# Designing a minibinder against SJCHGC02617 protein

The target is SJCHGC02617 protein, from Protostomia.

Target sequence: MQKLDREARICRLLKHPNIVRLYDNIQDEGFHYLVFDLVTGGELFEDIVAREFYSEADASNCMQQIIESVNYCHQNNIVHRDLKPENLLLASKSKGAAVKLADFGLAIEVQGDQPAWFGLPALLAIYLLRFYAKNRMERQ

Starting binder: MTREEVREKVKEAIKENPNALLELFESAKSDKERLLIAIMVIAGDPIKDEDVTEEQLIAQLEAIIKAAQ

This is the structural model for those sequences.
């Protein structure tokens, strides 16, 4: 029960266009119901694999949304701890649908002078994406 | 590429040498493939793989930071 209360509290803190939003936590007869925004586009990774073409602009926009979701969590002292392709969703099947970071069931709040690792894989990706963005600007 | 193919390539790069992940990223044939690699790194779980060590991840990070300067 403390795990679900922590997830609900963390999710309420995170209000960002690129993070799946929790609207309610309903407790009824010993069951917890977490009410989330509707997200219908499936996994981002699978959508990219299925597409024949992915423009440079679409790729850059997609990467930017992922970075913003991770940075927002870290700015709020939240570490997701379960970043995997399955947790990056599309809001809808529509072209241009927002990317949504989901599933904060393992997320934690970091406190004090002893910062938790934000996840070495996430840091690696952030710096790779910065390198990619820099190279694109230099080609202009 | 499939999710599994991308995961294997990223894992192999991280274990090979400190510059290999950046080289994999730069050698991608298209912006689509580069995006799939970046997503696997951002949202992959190489740390949970018993063959990938924290030291290897740190080495990759240091190399990328240096290349970006």
């Amino acid at each position: 029960m403390q795990k679900l209360d922590r997830e609900a509290r963390i999710c309420r803190l995170l209000k960002h266009p690129n993070i799946v939003r929790l609207y309610d936590n309903i407790q009824d007869e010993g069951f917890h119901y977490l009410v989330f925004d509707l997200v219908t586009g499936g996994e981002l990774f699978e959508d990219i694999v299925a597409r024949e073409f992915y423009s440079e602009a679409d790729a850059s926009n997609c990467m930017q949304q992922i970075i913003e979701s991770v940075n927002y969590c870290h700015q709020n002292n939240i570490v997701h701890r379960d970043l995997k392709p399955e947790n990056l969703l599309l809001a809808s099947k529509s072209k241009g649908a927002a990317v949504k970071l989901a599933d904060f069931g393992l997320a934690i709040e970091v406190q004090g002078d002893q910062p938790a690792w934000f996840g070495l894989p996430a840091l690696l990706a952030i710096y790779l994406l910065r390198f990619y963005a820099k190279n694109r600007m230099e080609r202009q | 590429m499939t999710r599994e193919e991308v995961r294997e390539k990223v894992k192999e790069a991280i274990k090979e040498n400190p510059n290999a992940l950046l080289e994999l990223f730069e050698s991608a044939k298209s912006d689509k493939e580069r995006l799939l690699i970046a997503i696997m790194v951002i949202a992959g779980d190489p740390i949970k793989d018993e063959d990938v060590t924290e030291e290897q991840l740190i080495a990759q990070l240091e190399a990328i930071i240096k290349a970006a300067q």

The structures and effects described here are a model's predictions, plausible but never checked by measurement.

## Helix 3 and its neighbours

Q: What happens when the binder takes Lys32Arg, Ile42Lys and Lys48Ile together?

A: Predicted binding is far weaker, and the starting design remains the incumbent. The model cannot place this variant reliably. Originally, Lys32 hydrogen-bonds to the backbone of target Val49 and Arg51, Ile42 rests against target Ile66 and Ala125, and Lys48 forms a salt bridge with target Asp82. Burying a charge at 42 and removing one at 48 could both be costly.

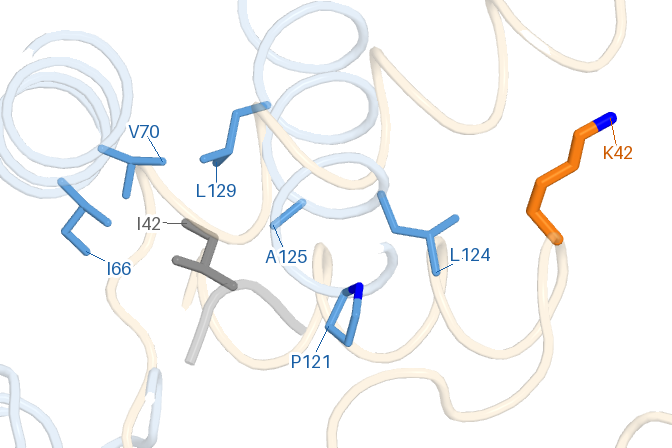
Ile42Lys is overlaid on the earlier pose near target Ile66 and Ala125, with the old side chain gray, the new one orange and target residues blue. These views use one predicted model apiece and draw its polar contacts as dashes; the discussion ignores those that don't recur across predictions.

Q: How do Ala38Val, Pro46Phe and Ile58Lys fare?

A: They are expected to enhance affinity, and all three carry forward. Val38 keeps alanine's contact with target Met63 but loses Leu129. Position 46 has no lasting contact before or after, and Lys58 touches target Leu120 as isoleucine did. These contacts do not explain the gain.

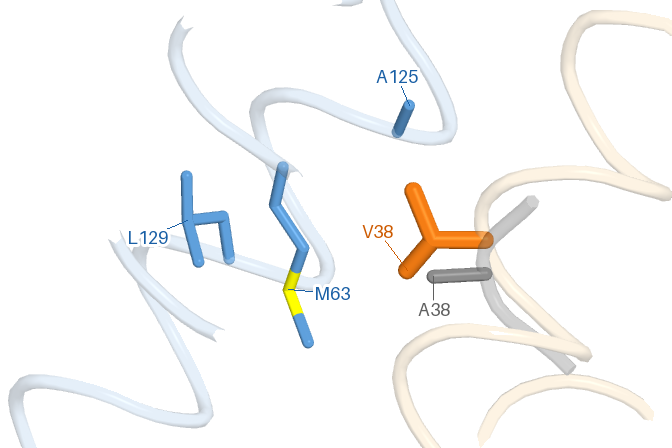
Ala38Val is shown with target Met63, Ala125 and Leu129.

Q: What does Phe25Tyr do in helix 2?

A: It is expected to hurt, so phenylalanine stays. Both rings lie against target Leu128 and Tyr132. The added hydroxyl may be poorly accommodated in these largely nonpolar surroundings.

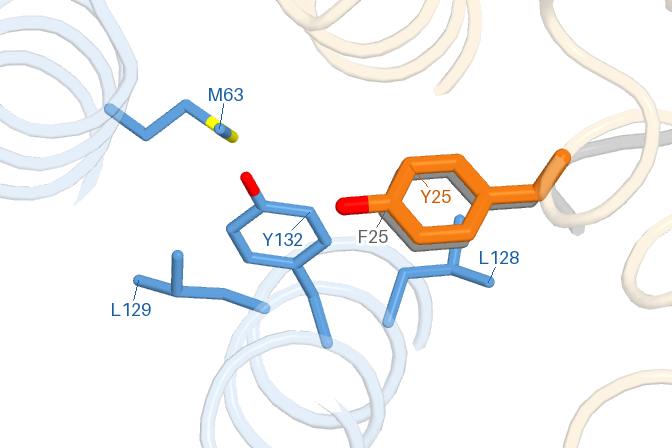
Phe25Tyr is shown with target Met63, Leu128, Leu129 and Tyr132.

Q: What about Ala43Asp, at the end of helix 3?

A: Predicted binding is about the same, and the incumbent stands. Alanine touches target Lys84 and Pro85, whereas aspartate keeps only Pro85 and approaches the like charge of target Glu86. Binder Arg3 loses salt bridges while Asp31 and Lys32 gain contacts, so the changes may balance.

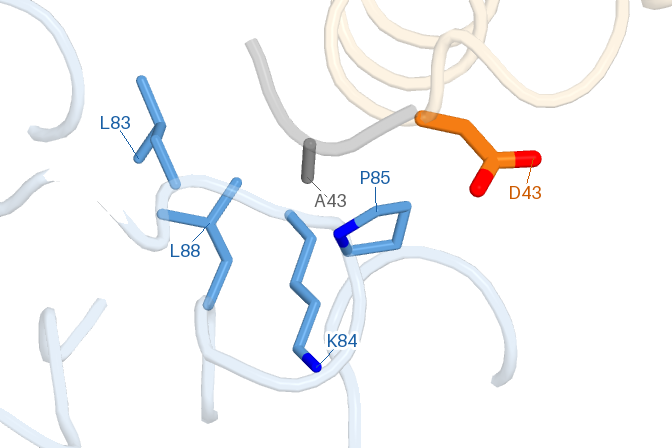
Ala43Asp is shown with target Leu83, Lys84, Pro85 and Leu88.

Q: What follows from Leu35Ala, Lys48Arg and Ala68Asn?

A: Little change in affinity is expected, and none is kept. Shrinking Leu35 gives up target Ile48, Cys62 and Met63, leaving Tyr54 and Ala59. Arg48 preserves lysine's bonds to target Asp82 and the Arg81 backbone. Asn68 adds hydrogen bonds to the backbone of target Tyr127 and Phe131, perhaps offsetting the lost packing.

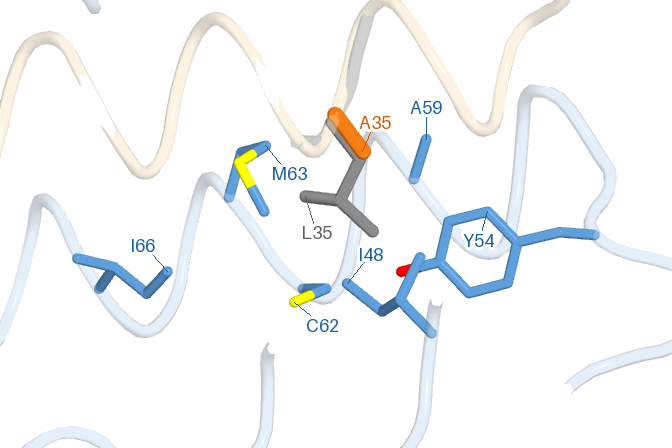
Leu35Ala is shown with target Ile48, Tyr54, Ala59, Cys62, Met63 and Ile66.

## Helix 2

Q: How does the binder respond to Phe25Met?

A: The mutation is expected to reduce affinity sharply and is dropped. Methionine retains target Tyr132 but loses Leu128, and new contacts from binder Asp31 and Val41 do not compensate. Alongside the tyrosine result, this suggests that the site prefers a flat, wholly nonpolar ring.

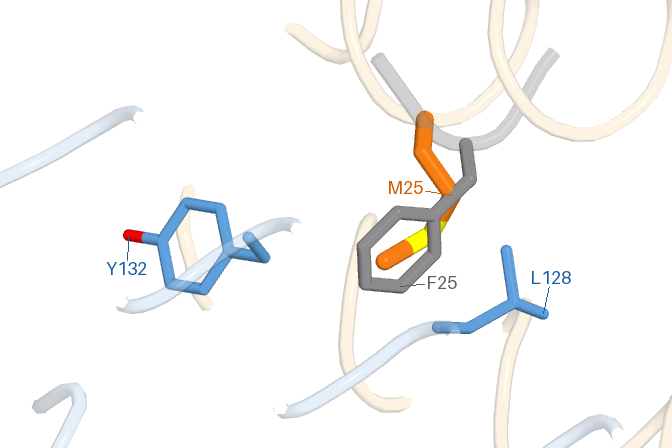
Phe25Met is shown with target Leu128 and Tyr132.

Q: What do Leu21Gln, Leu22Ile and Val38Ser do together?

A: Predicted binding is much weaker, with no dependable pose, and the incumbent holds. In the incumbent, Leu21 grazes target Leu124 and Leu128, Leu22 meets target Phe131, and Val38 meets target Met63. Placing polar groups against this greasy surface is a plausible cause, although the step singles out no mutation.

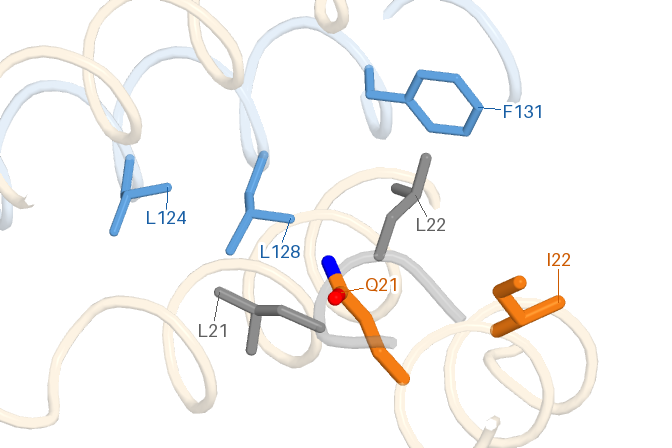
Leu21Gln and Leu22Ile are overlaid on the earlier pose near target Leu124, Leu128 and Phe131.

Q: And Leu22Lys alone?

A: It is expected to hurt, and leucine remains. Lysine still reaches target Phe131, but its flexible, charged chain probably covers the ring less well. Elsewhere, binder Ile39 loses target Ile66.

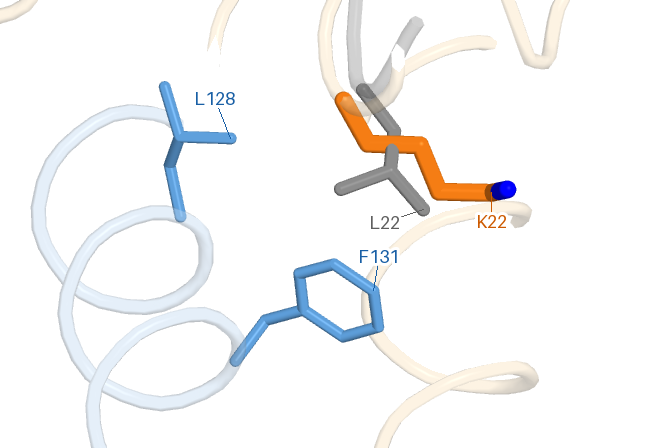
Leu22Lys is shown with target Leu128 and Phe131.

## Helix 3 and the loop after it

Q: What is the effect of Lys48Leu?

A: Predicted binding is weaker, so the mutation is set aside. Lysine forms a salt bridge with target Asp82 and a hydrogen bond to the backbone of target Arg81, while leucine finds no regular partner. Arginine kept both interactions earlier, which points to a need for a long, positive side chain.

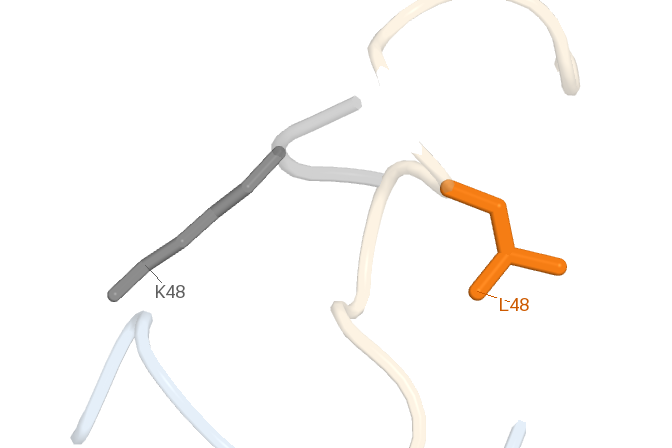
Lys48Leu is shown with the old binder overlaid on the new pose, and no target residue is near enough to draw.

Q: How does Ile39Phe fare?

A: It is expected to enhance affinity and joins the incumbent. Isoleucine touches target Leu44, Phe45 and Ile66. Phenylalanine keeps these and also reaches Ile48, Pro85 and Leu88, apparently filling a hydrophobic pocket more completely. The gain comes even though binder Arg3 loses its salt bridges to target Glu43 and Glu86.

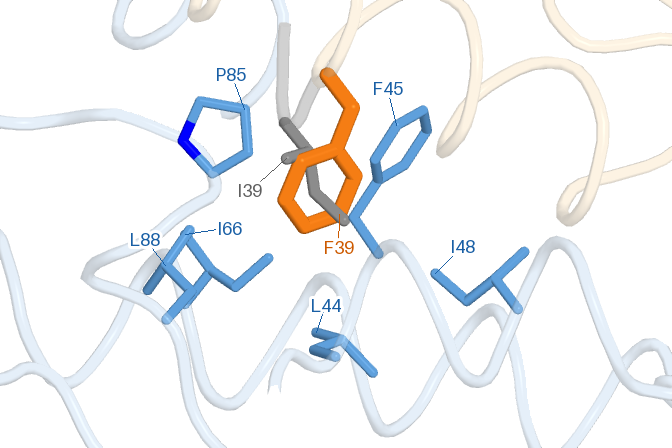
Ile39Phe is shown with target Leu44, Phe45, Ile48, Ile66, Pro85 and Leu88.

Q: What happens with Ile47Ala?

A: This step is expected to reduce affinity, and isoleucine is retained. Ile47 leans on target Pro121, a contact that alanine does not maintain. Nonpolar bulk in this loop probably helps seat the binder, since its Leu21 and Met40 also lose contacts.

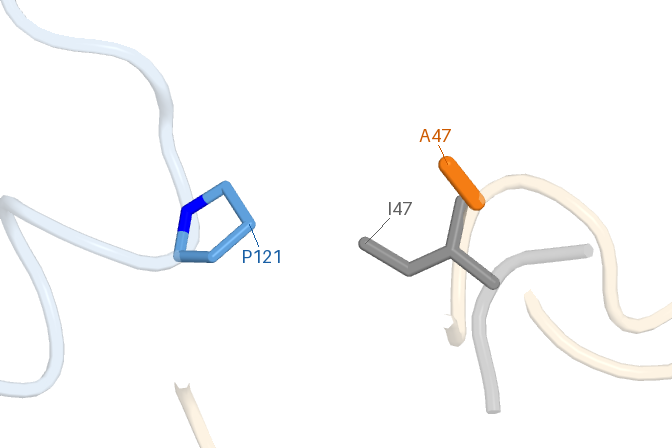
Ile47Ala is shown with target Pro121.

Q: What does Val38Ala, a return to the starting residue, do?

A: Predicted binding is essentially unchanged, and valine stays. In this incumbent Val38 touches target Leu129, while alanine touches Met63 instead. Either small nonpolar residue seems acceptable, which cautions against crediting valine for the earlier three-mutation gain.

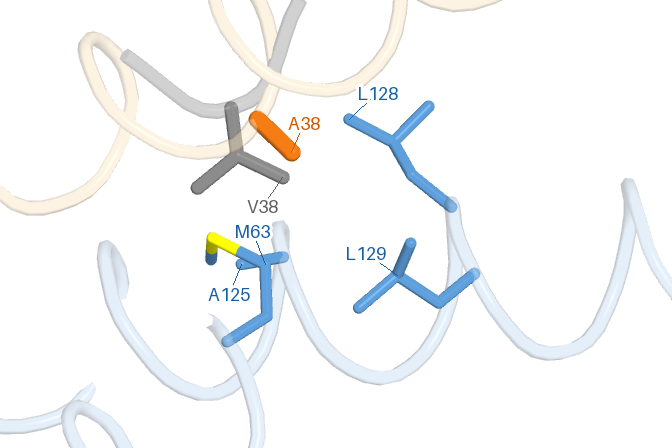
Val38Ala is shown with target Met63, Ala125, Leu128 and Leu129.

## Helix 4 and the wider binding face

Q: What comes of Leu61Pro?

A: It is expected to hurt badly and is discarded. Leucine spans target Leu123, Leu124 and Tyr127, and proline loses the tyrosine. Proline also lacks the backbone hydrogen that helical bonding requires, so it may distort helix 4, where binder Glu54 loses target Leu120.

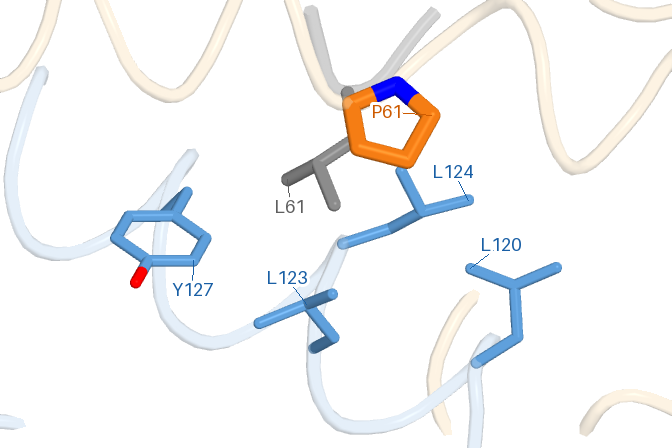
Leu61Pro is shown with target Leu120, Leu123, Leu124 and Tyr127.

Q: How do Arg3Lys, Asp31Tyr and Ile65Lys perform?

A: Predicted binding is stronger, and this variant becomes the incumbent. Arg3 had been touching only target Phe45, whereas Lys3 adds Pro85 and salt bridges to Glu43, Glu46 and Glu86. Tyr31 lies against target Glu56, Ala59 and Tyr132, giving up aspartate's hydrogen bonds but removing a like-charge pairing with Glu56. Lys65 keeps target Tyr127. Better charge matching may explain the gain, though the individual contributions are unresolved.

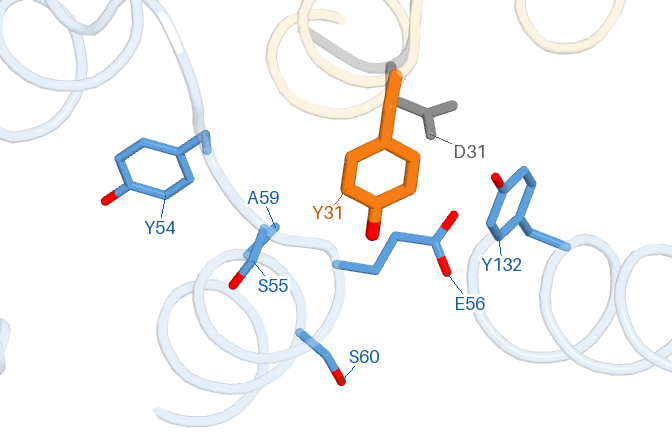
Asp31Tyr is shown near target Glu56, Ala59 and Tyr132, with the old binder overlaid on the new pose.

Q: What about Lys3Ala, Val41Asp and Leu61Val?

A: They are expected to reduce affinity greatly, and none is adopted. No trustworthy pose emerges. Alanine cannot form Lys3's salt bridges, aspartate puts a charge where Val41 meets target Pro121 and Leu124, and valine shortens the side chain facing target Tyr127. Any of these could contribute.

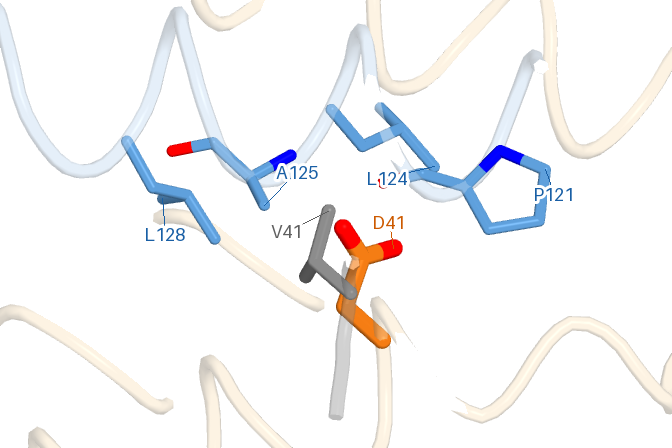
Val41Asp is shown with target Pro121, Leu124, Ala125 and Leu128.

Q: What results from Leu36Ile, Glu54Tyr and Leu61Glu?

A: Predicted binding is weaker, leaving the incumbent in place. Ile36 keeps target Ile48 but loses Phe45 and Val49. Tyr54 keeps target Trp117 but loses Ala116. Glu61 exchanges leucine's partners, target Leu123, Leu124 and Tyr127, for Leu120. Thinner hydrophobic packing is a likely explanation.

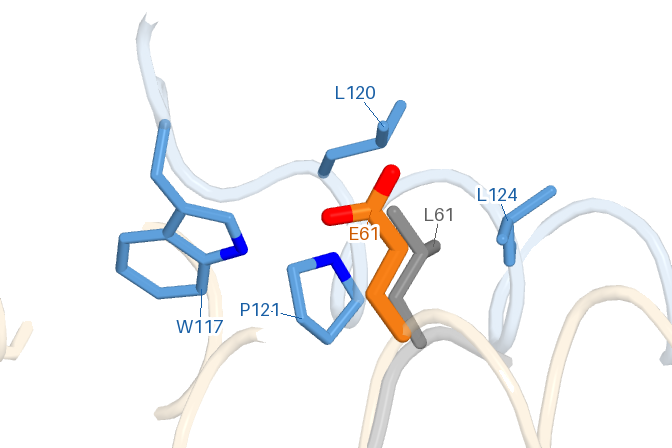
Leu61Glu is shown near target Trp117, Leu120, Pro121 and Leu124, with the old binder overlaid on the new pose.

Q: What does Lys3His do in helix 1?

A: It is expected to hurt severely, so lysine stays. Histidine, shorter and mostly uncharged, keeps target Pro85 but loses Phe45 and the salt bridges to Glu43, Glu46 and Glu86. Charge and reach probably matter, although Arg3 shed salt bridges earlier without a net penalty, so they may not be the whole explanation.

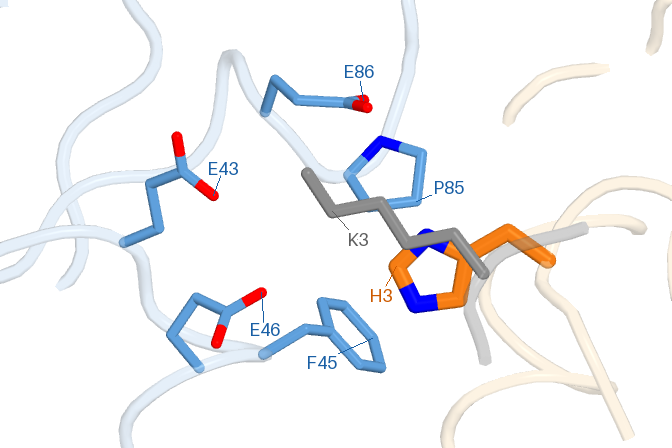
Lys3His is shown with target Glu43, Phe45, Glu46, Pro85 and Glu86.

Q: How do Lys32Tyr, Asp45Asn and Leu61Tyr turn out?

A: Predicted binding is far weaker, and all are dropped. Tyr32 touches target Phe45 and Val49 but forfeits lysine's hydrogen bonds to the backbone of Val49 and Arg51. Asn45 escapes the like charge of target Asp82 but loses Lys84. Tyr61 keeps leucine's partners and adds target Leu120. The lost hydrogen bonds may matter, as may helix 1 losing target Phe45.

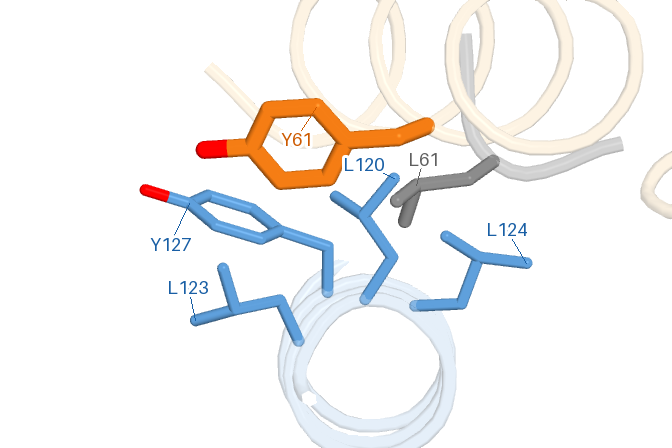
Leu61Tyr is shown with target Leu120, Leu123, Leu124 and Tyr127.

Q: What is the outcome of Thr2Val, Phe25Thr and Leu57Met?

A: They are expected to reduce affinity steeply, and the incumbent stands. The variant has no reliable placement. In the incumbent, Thr2 only brushes target Phe45, Phe25 covers target Leu128, Phe131 and Tyr132, and Leu57 meets target Trp117, Leu120 and Leu124. Earlier results make the loss of Phe25 a suspect, though it is not isolated here.

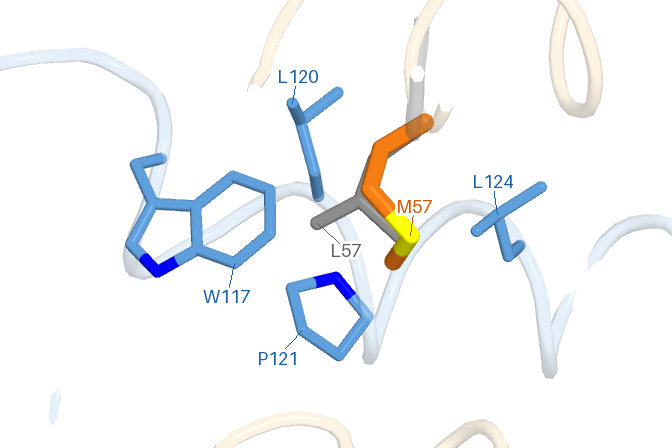
Leu57Met is shown with target Trp117, Leu120, Pro121 and Leu124.

## What the target wants from a binder

The best design carries Arg3Lys, Asp31Tyr, Ala38Val, Ile39Phe, Pro46Phe, Ile58Lys and Ile65Lys. Its modelled interface is confident, and its predicted binding is far stronger than the starting design's.

Final binder: MTKEEVREKVKEAIKENPNALLELFESAKSYKERLLIVFMVIAGDFIKDEDVTEEQLKAQLEAIKKAAQ

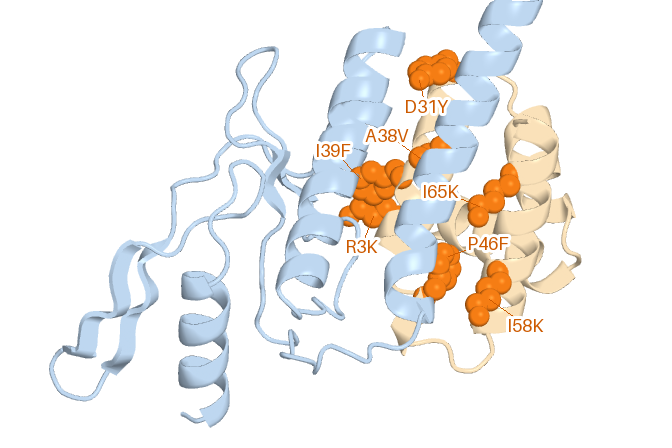
The final complex shows the target in pale blue, the binder in pale orange and the side chains that differ from the start as orange spheres.

The predictions favor a broad hydrophobic face. On the binder, that means phenylalanine at 39 for the pocket around target Leu44, Ile66 and Leu88, and phenylalanine at 25 against target Leu128 and Tyr132. They also favor leucine at 22, isoleucine at 47 and a helix-compatible nonpolar residue such as leucine at 61. Position 38 accepts alanine or valine.

Around that face, the predictions favor long, positive side chains at binder position 3, facing target Glu43, Glu46 and Glu86, and at 48, facing target Asp82. Lys32, Tyr31 and the nonpolar residues at 36, 41 and 42 look worth keeping, though that evidence comes only from combined mutations.

The predictions argue against replacing Phe25, removing the positive charge at 3 or 48, putting proline within helix 4, and introducing charges into the closely packed hydrophobic contacts.